Interviewer: The target is a DUF1641 domain-containing protein from Pseudomonadota.

Target sequence: MAELPAAAEQVLKMHAPFIHAVVDAVRDRSRIPALLEMLREAESRGWALLVSVVRQILDGQRERTLMLGLDEEDKVIVEAILAGIANPATLPALGNAGDAQAAAPGLATMVMLAARGNVEAFTTLANMAEQMMKAGGDMARLGGIMRRLIDGERDEARLTKGMGELGRKLVRDLLAELERTTLH

Starting minibinder sequence: QSIEEILYRIQLFVEIMLALGALSEDDAEEIFDGFISDADDDDKRRLQKYFKRALFLMEYFSRRR

Backbone model:
């Protein structure tokens, strides 16, 4: 029984919007100019090998030799693109990965697991909080309240003291998630 | 410790950053380096790549040009 998704599943979830964008451009050539703009931006961010392969795919290449030289994660992405071109039903779901709205549910899940004695969740939150404290601002303030949340504190005013509007909103949403789960 | 656990932390961290409207890329990268400090060099390289992509993908697709 796996507690966390396999690495390939996590990579596909994070890249799902990109994979869809590539497959959509193969099927609807009017989308290629916008995709090429995105690829130019991605290339400057250290994506050069993957971008080169995607450009070849847009040019009609389909052979698996395209993946020579790619690391494991990029091979997973290219395989998903090629499979999606052949059969769109294989495309990964467009979840809320990388979405601001996913932060509160994700944190609430980890806080509840940690509060219930899950050592991995507790260690993960502790490590994250320690690193967040170094960031300053609302990131540090959020890191500073993780233990209090695990210990059961739910007073919004006390938890959000010193935070700006975005931090207060995230904590408010987090508290709502924790209350919903507690009520069954 | 496991690569699955590290990937999960990265995803959650990036989601928090977006929600808070936080951090220059340099500051976020420094914090991320702390997350992976115990990984071997090959894993660090792959995880750093993944982190930069998560930031790029989230910014690009949340911006909705």
């Amino acid at each position: 029984m796996a507690e966390l998704p396999a690495a390939a599943e996590q990579v596909l979830k994070m890249h799902a919007p990109f994979i869809h964008a590539v497959v959509d451009a193969v099927r609807d050539r009017s989308r290629i100019p916008a995709l090429l703009e995105m690829l130019r931006e991605a290339e400057s961010r250290g994506w050069a090998l993957l971008v080169s392969v995607v450009r070849q795919i847009l040019d009609g290449q389909r052979e698996r030799t395209l993946m020579l030289g790619l690391d494991e994660e990029d091979k997973v992405i290219v395989e998903a693109i090629l499979a999606g071109i052949a059969n769109p039903a294989t495309l990964p779901a467009l979840g809320n990965a990388g979405d601001a709205q996913a932060a509160a549910p994700g944190l609430a899940t980890m806080v509840m697991l940690a509060a219930r004695g899950n050592v991995e969740a507790f260690t993960t939150l502790a490590n994250m909080a320690e690193q967040m404290m170094k960031a300053g601002g609302d990131m540090a303030r959020l890191g500073g309240i993780m233990r209090r949340l695990i210990d059961g504190e739910r007073d919004e005013a006390r938890l959000t003291k010193g935070m700006g509007e975005l931090g207060r909103k995230l904590v408010r949403d987090l508290l709502a998630e924790l209350e919903r789960t507690t009520l069954h | 410790q496991s690569i699955e656990e590290i990937l999960y932390r990265i995803q959650l961290f990036v989601e928090i950053m977006l929600a808070l409207g936080a951090l220059s890329e340099d500051d976020a990268e420094e914090i991320f380096d702390g997350f992976i400090s115990d990984a071997d060099d090959d894993d660090k390289r792959r995880l750093q790549k993944y982190f930069k992509r998560a930031l790029f993908l989230m910014e690009y697709f949340s911006r909705r040009r």

Designer: Every structure and binding outcome here is computed, not measured.

Interviewer: Is the binder edit G34K predicted to raise, lower or preserve binding?

Designer: Preserve it. Glycine in the binder's second helix only grazes target Q131, and the much longer lysine does no more. The starting design remains the running best.

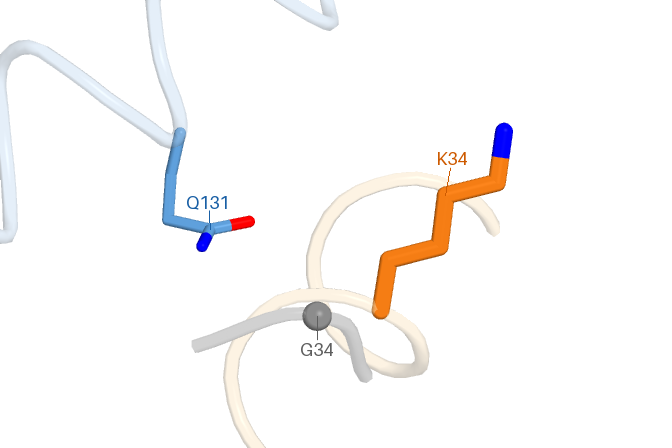
G34K beside target Q131, with the old binder laid onto the new pose, the old residue in gray, the new in orange and the target in blue. These views use one predicted model apiece and draw its polar contacts as dashes; the discussion ignores those that don't recur across predictions.

Interviewer: Is L7I/L23K/G34L expected to harm or help the complex?

Designer: Neither; it is roughly neutral. In the binder's first helix, isoleucine 7 keeps target Q10 but loses A7. Lysine in the loop at 23 gives up target M139, while leucine 34 reaches target K134. These changes may offset one another, and none is kept.

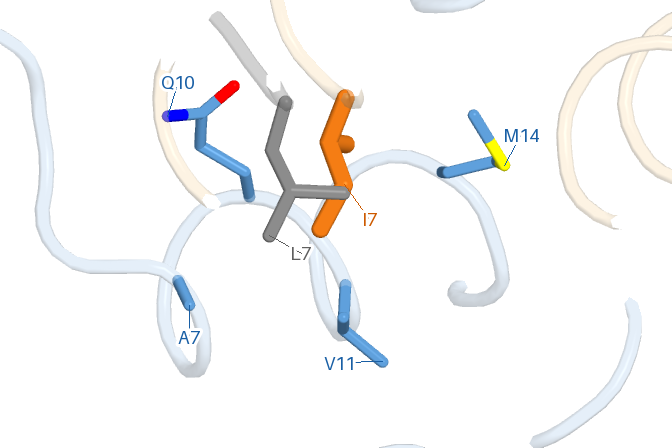
L7I with target A7, Q10, V11 and M14.

Interviewer: Would you label E15A/L18F/K52I a predicted gain, loss or neutral?

Designer: Neutral. Alanine 15 still lies against target A102 and A103, but cannot make the glutamate's hydrogen bond to the backbone of target G98. Phenylalanine 18 only brushes target A100, where leucine lay along G98 to A100, and isoleucine 52 skims target R45. The binder seems to tolerate a looser hold on the G98 loop. The running best stands.

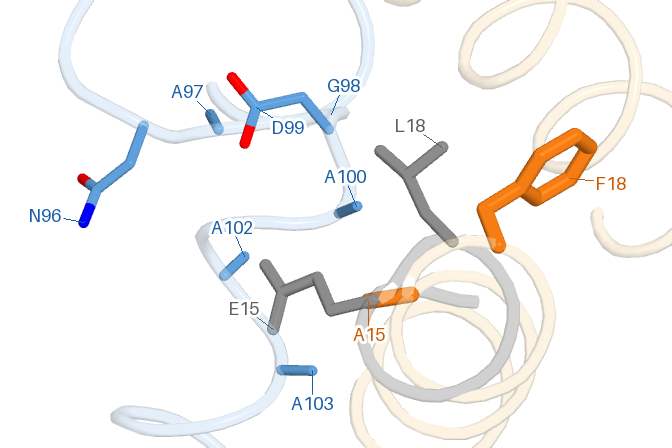
E15A and L18F beside target residues N96 to A100, A102 and A103.

Interviewer: Does L20D improve the modelled fit to the target?

Designer: No, predicted binding worsens. Binder L20 rests against target D138, M139 and L170. Aspartate keeps M139, loses L170 and brings a negative charge close to D138. Repulsion and lost hydrophobic contact probably both contribute, so leucine stays.

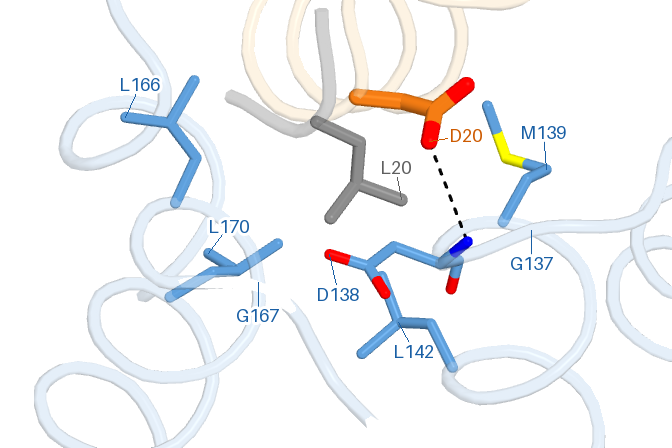
L20D among target D138, M139, L142, L166 and L170.

Interviewer: Does E15T raise, lower or preserve predicted binding?

Designer: It preserves it. Threonine stays against target A102 and A103 and lets go of G98. With no other edit involved, this suggests that the glutamate's hydrogen bond is dispensable. The running best is unchanged.

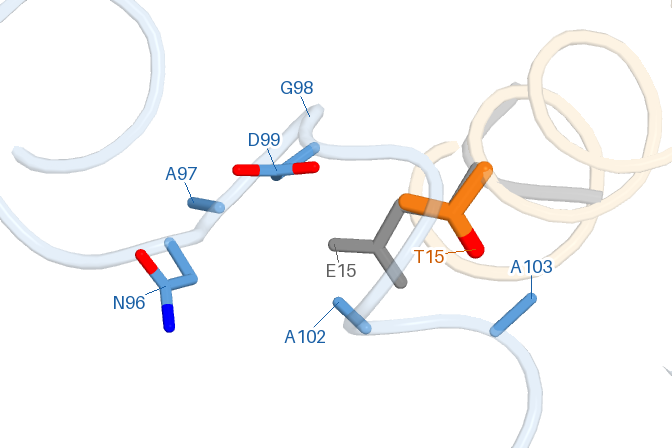
E15T near target G98, A102 and A103.

Interviewer: Is L18R/R53Y/R64N harmful or helpful in the predictions?

Designer: Neither. Arginine 18 leaves the target's G98 loop. In the binder's third helix, tyrosine 53 gives up the arginine's salt bridge to target D74, keeps W47 and adds H15 and L50, so ring contacts may compensate for the lost charge pair. Position 64 makes no lasting contact either way. Nothing carries forward.

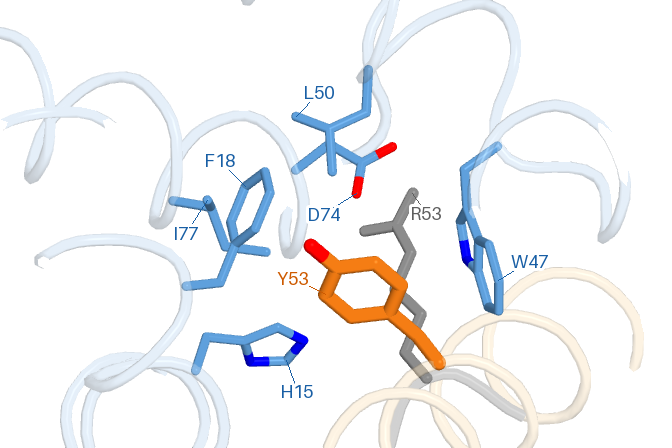
R53Y with target H15, W47, L50 and D74.

Interviewer: Is I16W a gain, a loss or neutral for computed binding?

Designer: A loss. Binder I16 sits against target L107 and M139. Tryptophan keeps L107 and reaches M128, M132, L142 and M146, but loses M139, while binder E15 and L18 slip from target G98 and D99. The bulky ring may shift the helix, so touching more residues need not mean fitting better. Isoleucine stays.

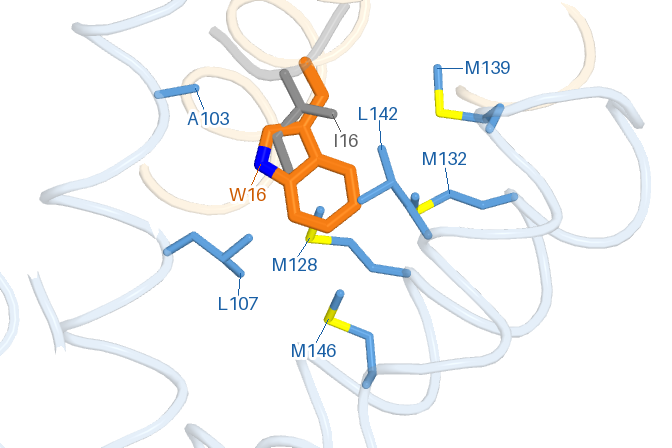
I16W among target L107, M128, M132, M139, L142 and M146.

Interviewer: Does F61H improve complementarity in the model?

Designer: No, predicted binding is about the same. Binder F61 covers target P17, F18 and M38, whereas the smaller, more polar histidine keeps only P17. That patch apparently need not be fully covered. The edit is set aside.

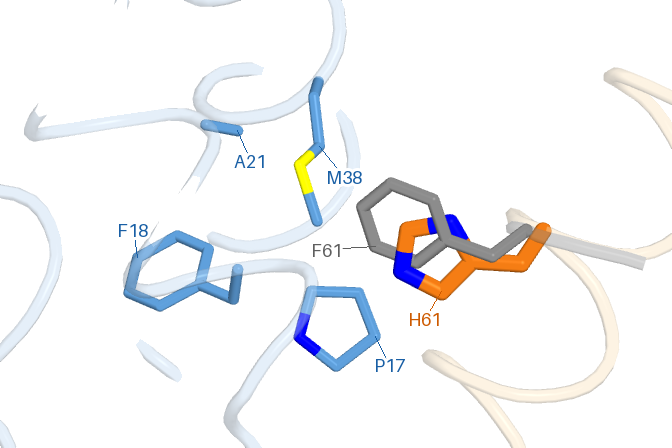
F61H with target P17, F18, A21 and M38.

Interviewer: Should we expect K49E to raise, lower or preserve binding?

Designer: Preserve it. Binder K49 forms salt bridges with target D71 and D74, and glutamate makes no lasting contact. Exposed salt bridges often contribute little because water competes for the charges, which may explain why the reversal is tolerated. The starting design is still the running best.

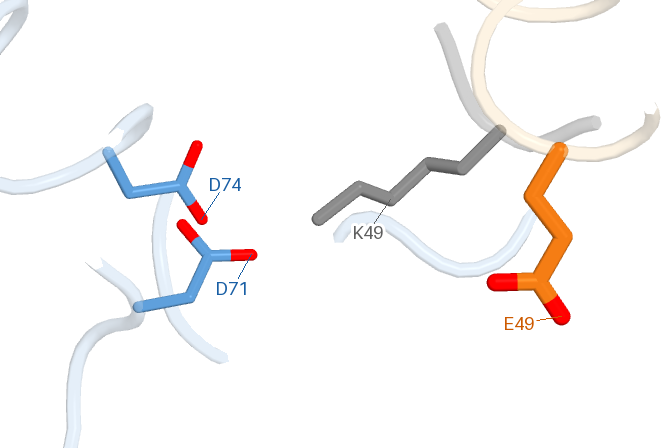
K49E opposite target D71 and D74.

Interviewer: Does the model find L7M/E15D/G34K harmful or helpful?

Designer: Helpful, and it becomes the running best. Methionine 7 keeps target A7 and trades Q10 for E73. Aspartate 15 stays on target A102 and A103 without the bond to G98, and lysine 34 grazes target Q131 and K134. Binder F13 also picks up target M132. G34K alone was neutral, which points toward the other edits or the combination, but no single edit can take the credit.

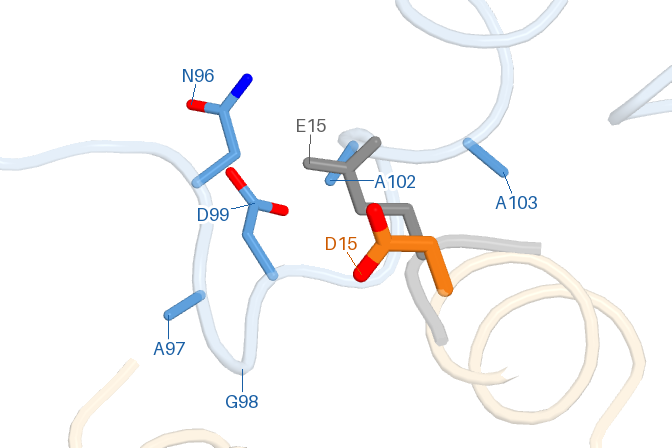
E15D near target G98, D99, A102 and A103.

Interviewer: On that new background, is Q1Y a predicted gain, loss or neutral?

Designer: Neutral. The binder's terminal glutamine hydrogen-bonds to target N127, and tyrosine finds no stable partner. New hydrogen bonds from binder S2 to target E120 and binder E5 to target T124 may make up for it. Glutamine stays.

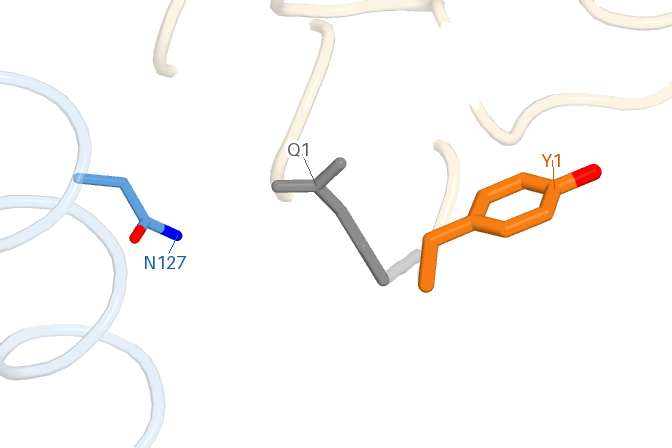
Q1Y beside target N127.

Interviewer: Does R9Q improve the computed fit at the interface?

Designer: Yes, predicted binding improves. In the running best, binder R9 lies against target T124, N127 and M128, and glutamine keeps T124 and M128. Binder L23 and F35 also regain target M139 and M128 respectively, though some other contacts fade. A shorter, uncharged side chain may sit more easily beside the methionine, but the contacts alone don't settle it. R9Q joins the running best.

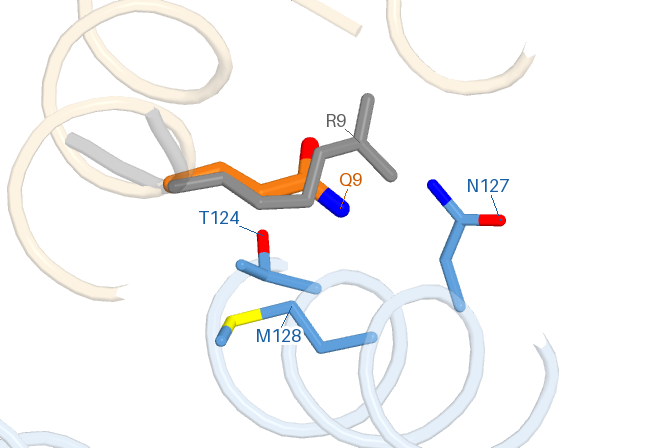
R9Q with target T124, N127 and M128.

Interviewer: Is L12T/I31F/F61Y predicted to raise, lower or preserve binding?

Designer: Lower it. Binder L12 nestles against target G106, L107 and M128. The smaller, polar threonine trades M128 for M110, while phenylalanine 31 extends from target Q131 to N127 and M128. Tyrosine 61 keeps only target P17, and binder Y8 loses its hydrogen bond to the backbone of target G106. Histidine 61 shed the same contacts as tyrosine without an evident cost, so the other edits look more suspect. None is kept.

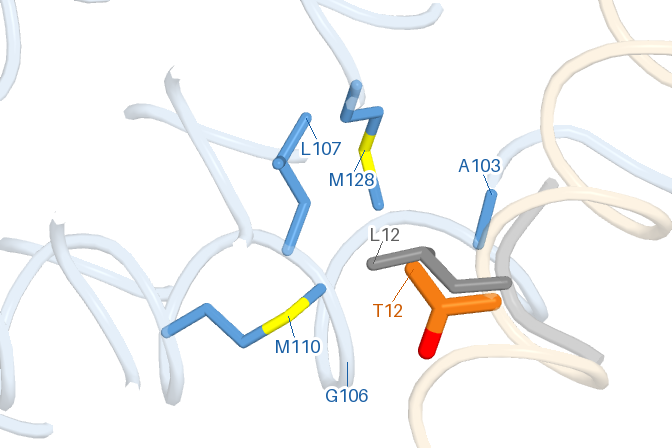
L12T among target A103, G106, L107, M110 and M128.

Interviewer: Is L12T/E30N/I31F expected to be harmful or helpful?

Designer: Harmful. Threonine 12 again loses target M128, phenylalanine 31 again moves onto it, and binder Y8 again loses its bond to target G106. Asparagine 30 merely brushes target Q131, where glutamate had no lasting contact. The shared L12T/I31F pair is the likely cause, perhaps by disturbing the fit around M128, although the two cannot be separated. The running best holds.

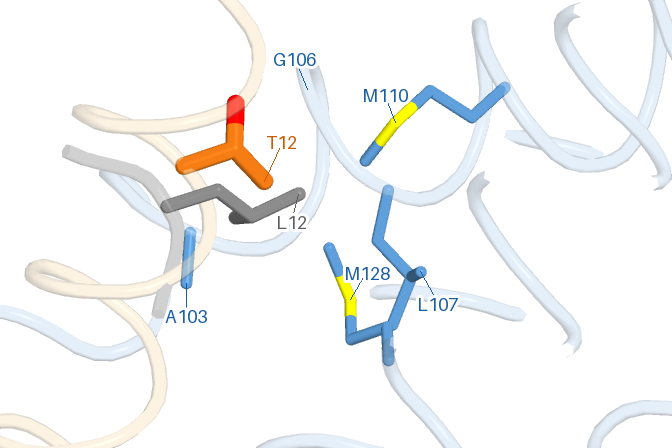
L12T in this variant, with target G106, L107, M110 and M128.

Interviewer: How would you label D15G/F56H/L57I for predicted binding: gain, loss or neutral?

Designer: A large loss. Glycine 15 retains only faint contact with target A100 and A103, and neighbouring binder L18 loses target D99 and A100. Histidine 56 keeps target R45 and W47 but drops E41 and A42. Isoleucine 57 touches the same target M14, H15 and W47 as leucine did. Glycine could loosen the first helix, unlike the other residues tried there, while the edits at 56 and 57 could weaken the third helix's fit. Their shares are unknown, and all are dropped.

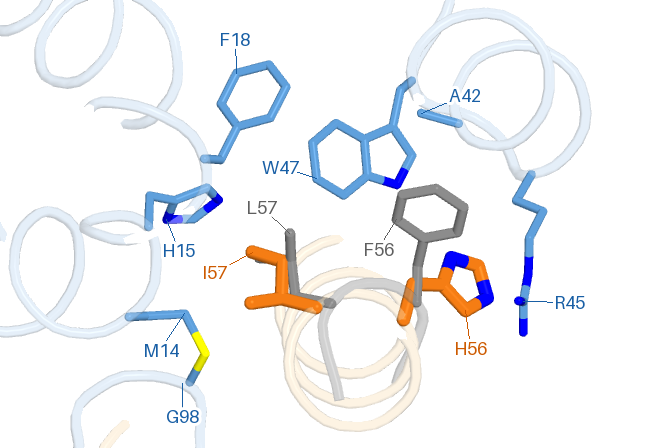
F56H and L57I with target M14, H15, A42, R45 and W47.

Interviewer: Which design comes out best overall?

Designer: The one carrying L7M/R9Q/E15D/G34K. It is predicted to bind far better than the start, with a confidently modelled interface.

Final sequence: QSIEEIMYQIQLFVDIMLALGALSEDDAEEIFDKFISDADDDDKRRLQKYFKRALFLMEYFSRRR

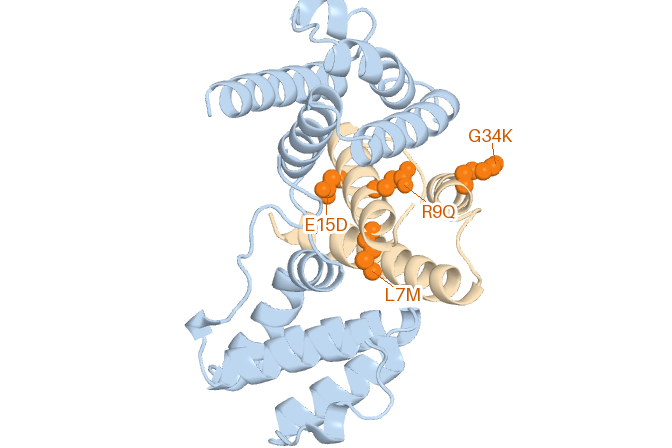
The final complex, with the target in pale blue, the binder in pale orange and the side chains that differ from the start as orange spheres.

Interviewer: What does this target want from a binder?

Designer: The predictions favor medium-sized hydrophobic side chains along the binder's first helix: L12 against target L107 and M128, I16 against M132, M139 and L142, and L20 against M139, L166 and L170. They prefer glutamine to arginine at binder position 9. Methionine 7, aspartate 15 and lysine 34 are supported as a group.

On the third helix, they favor keeping aromatic F56 and aliphatic L57 against target W47 and its neighbours, though that evidence comes from a combined variant. Binder positions 1, 18, 34, 49, 53 and 61 appear more forgiving, as does 15 among the non-glycine residues tried.

They disfavor an acid at binder position 20 beside target D138, tryptophan at 16, threonine 12 together with phenylalanine 31, and the combination of glycine 15, histidine 56 and isoleucine 57. Overall, a well-sized hydrophobic fit seems to matter more here than the salt bridges that were tested.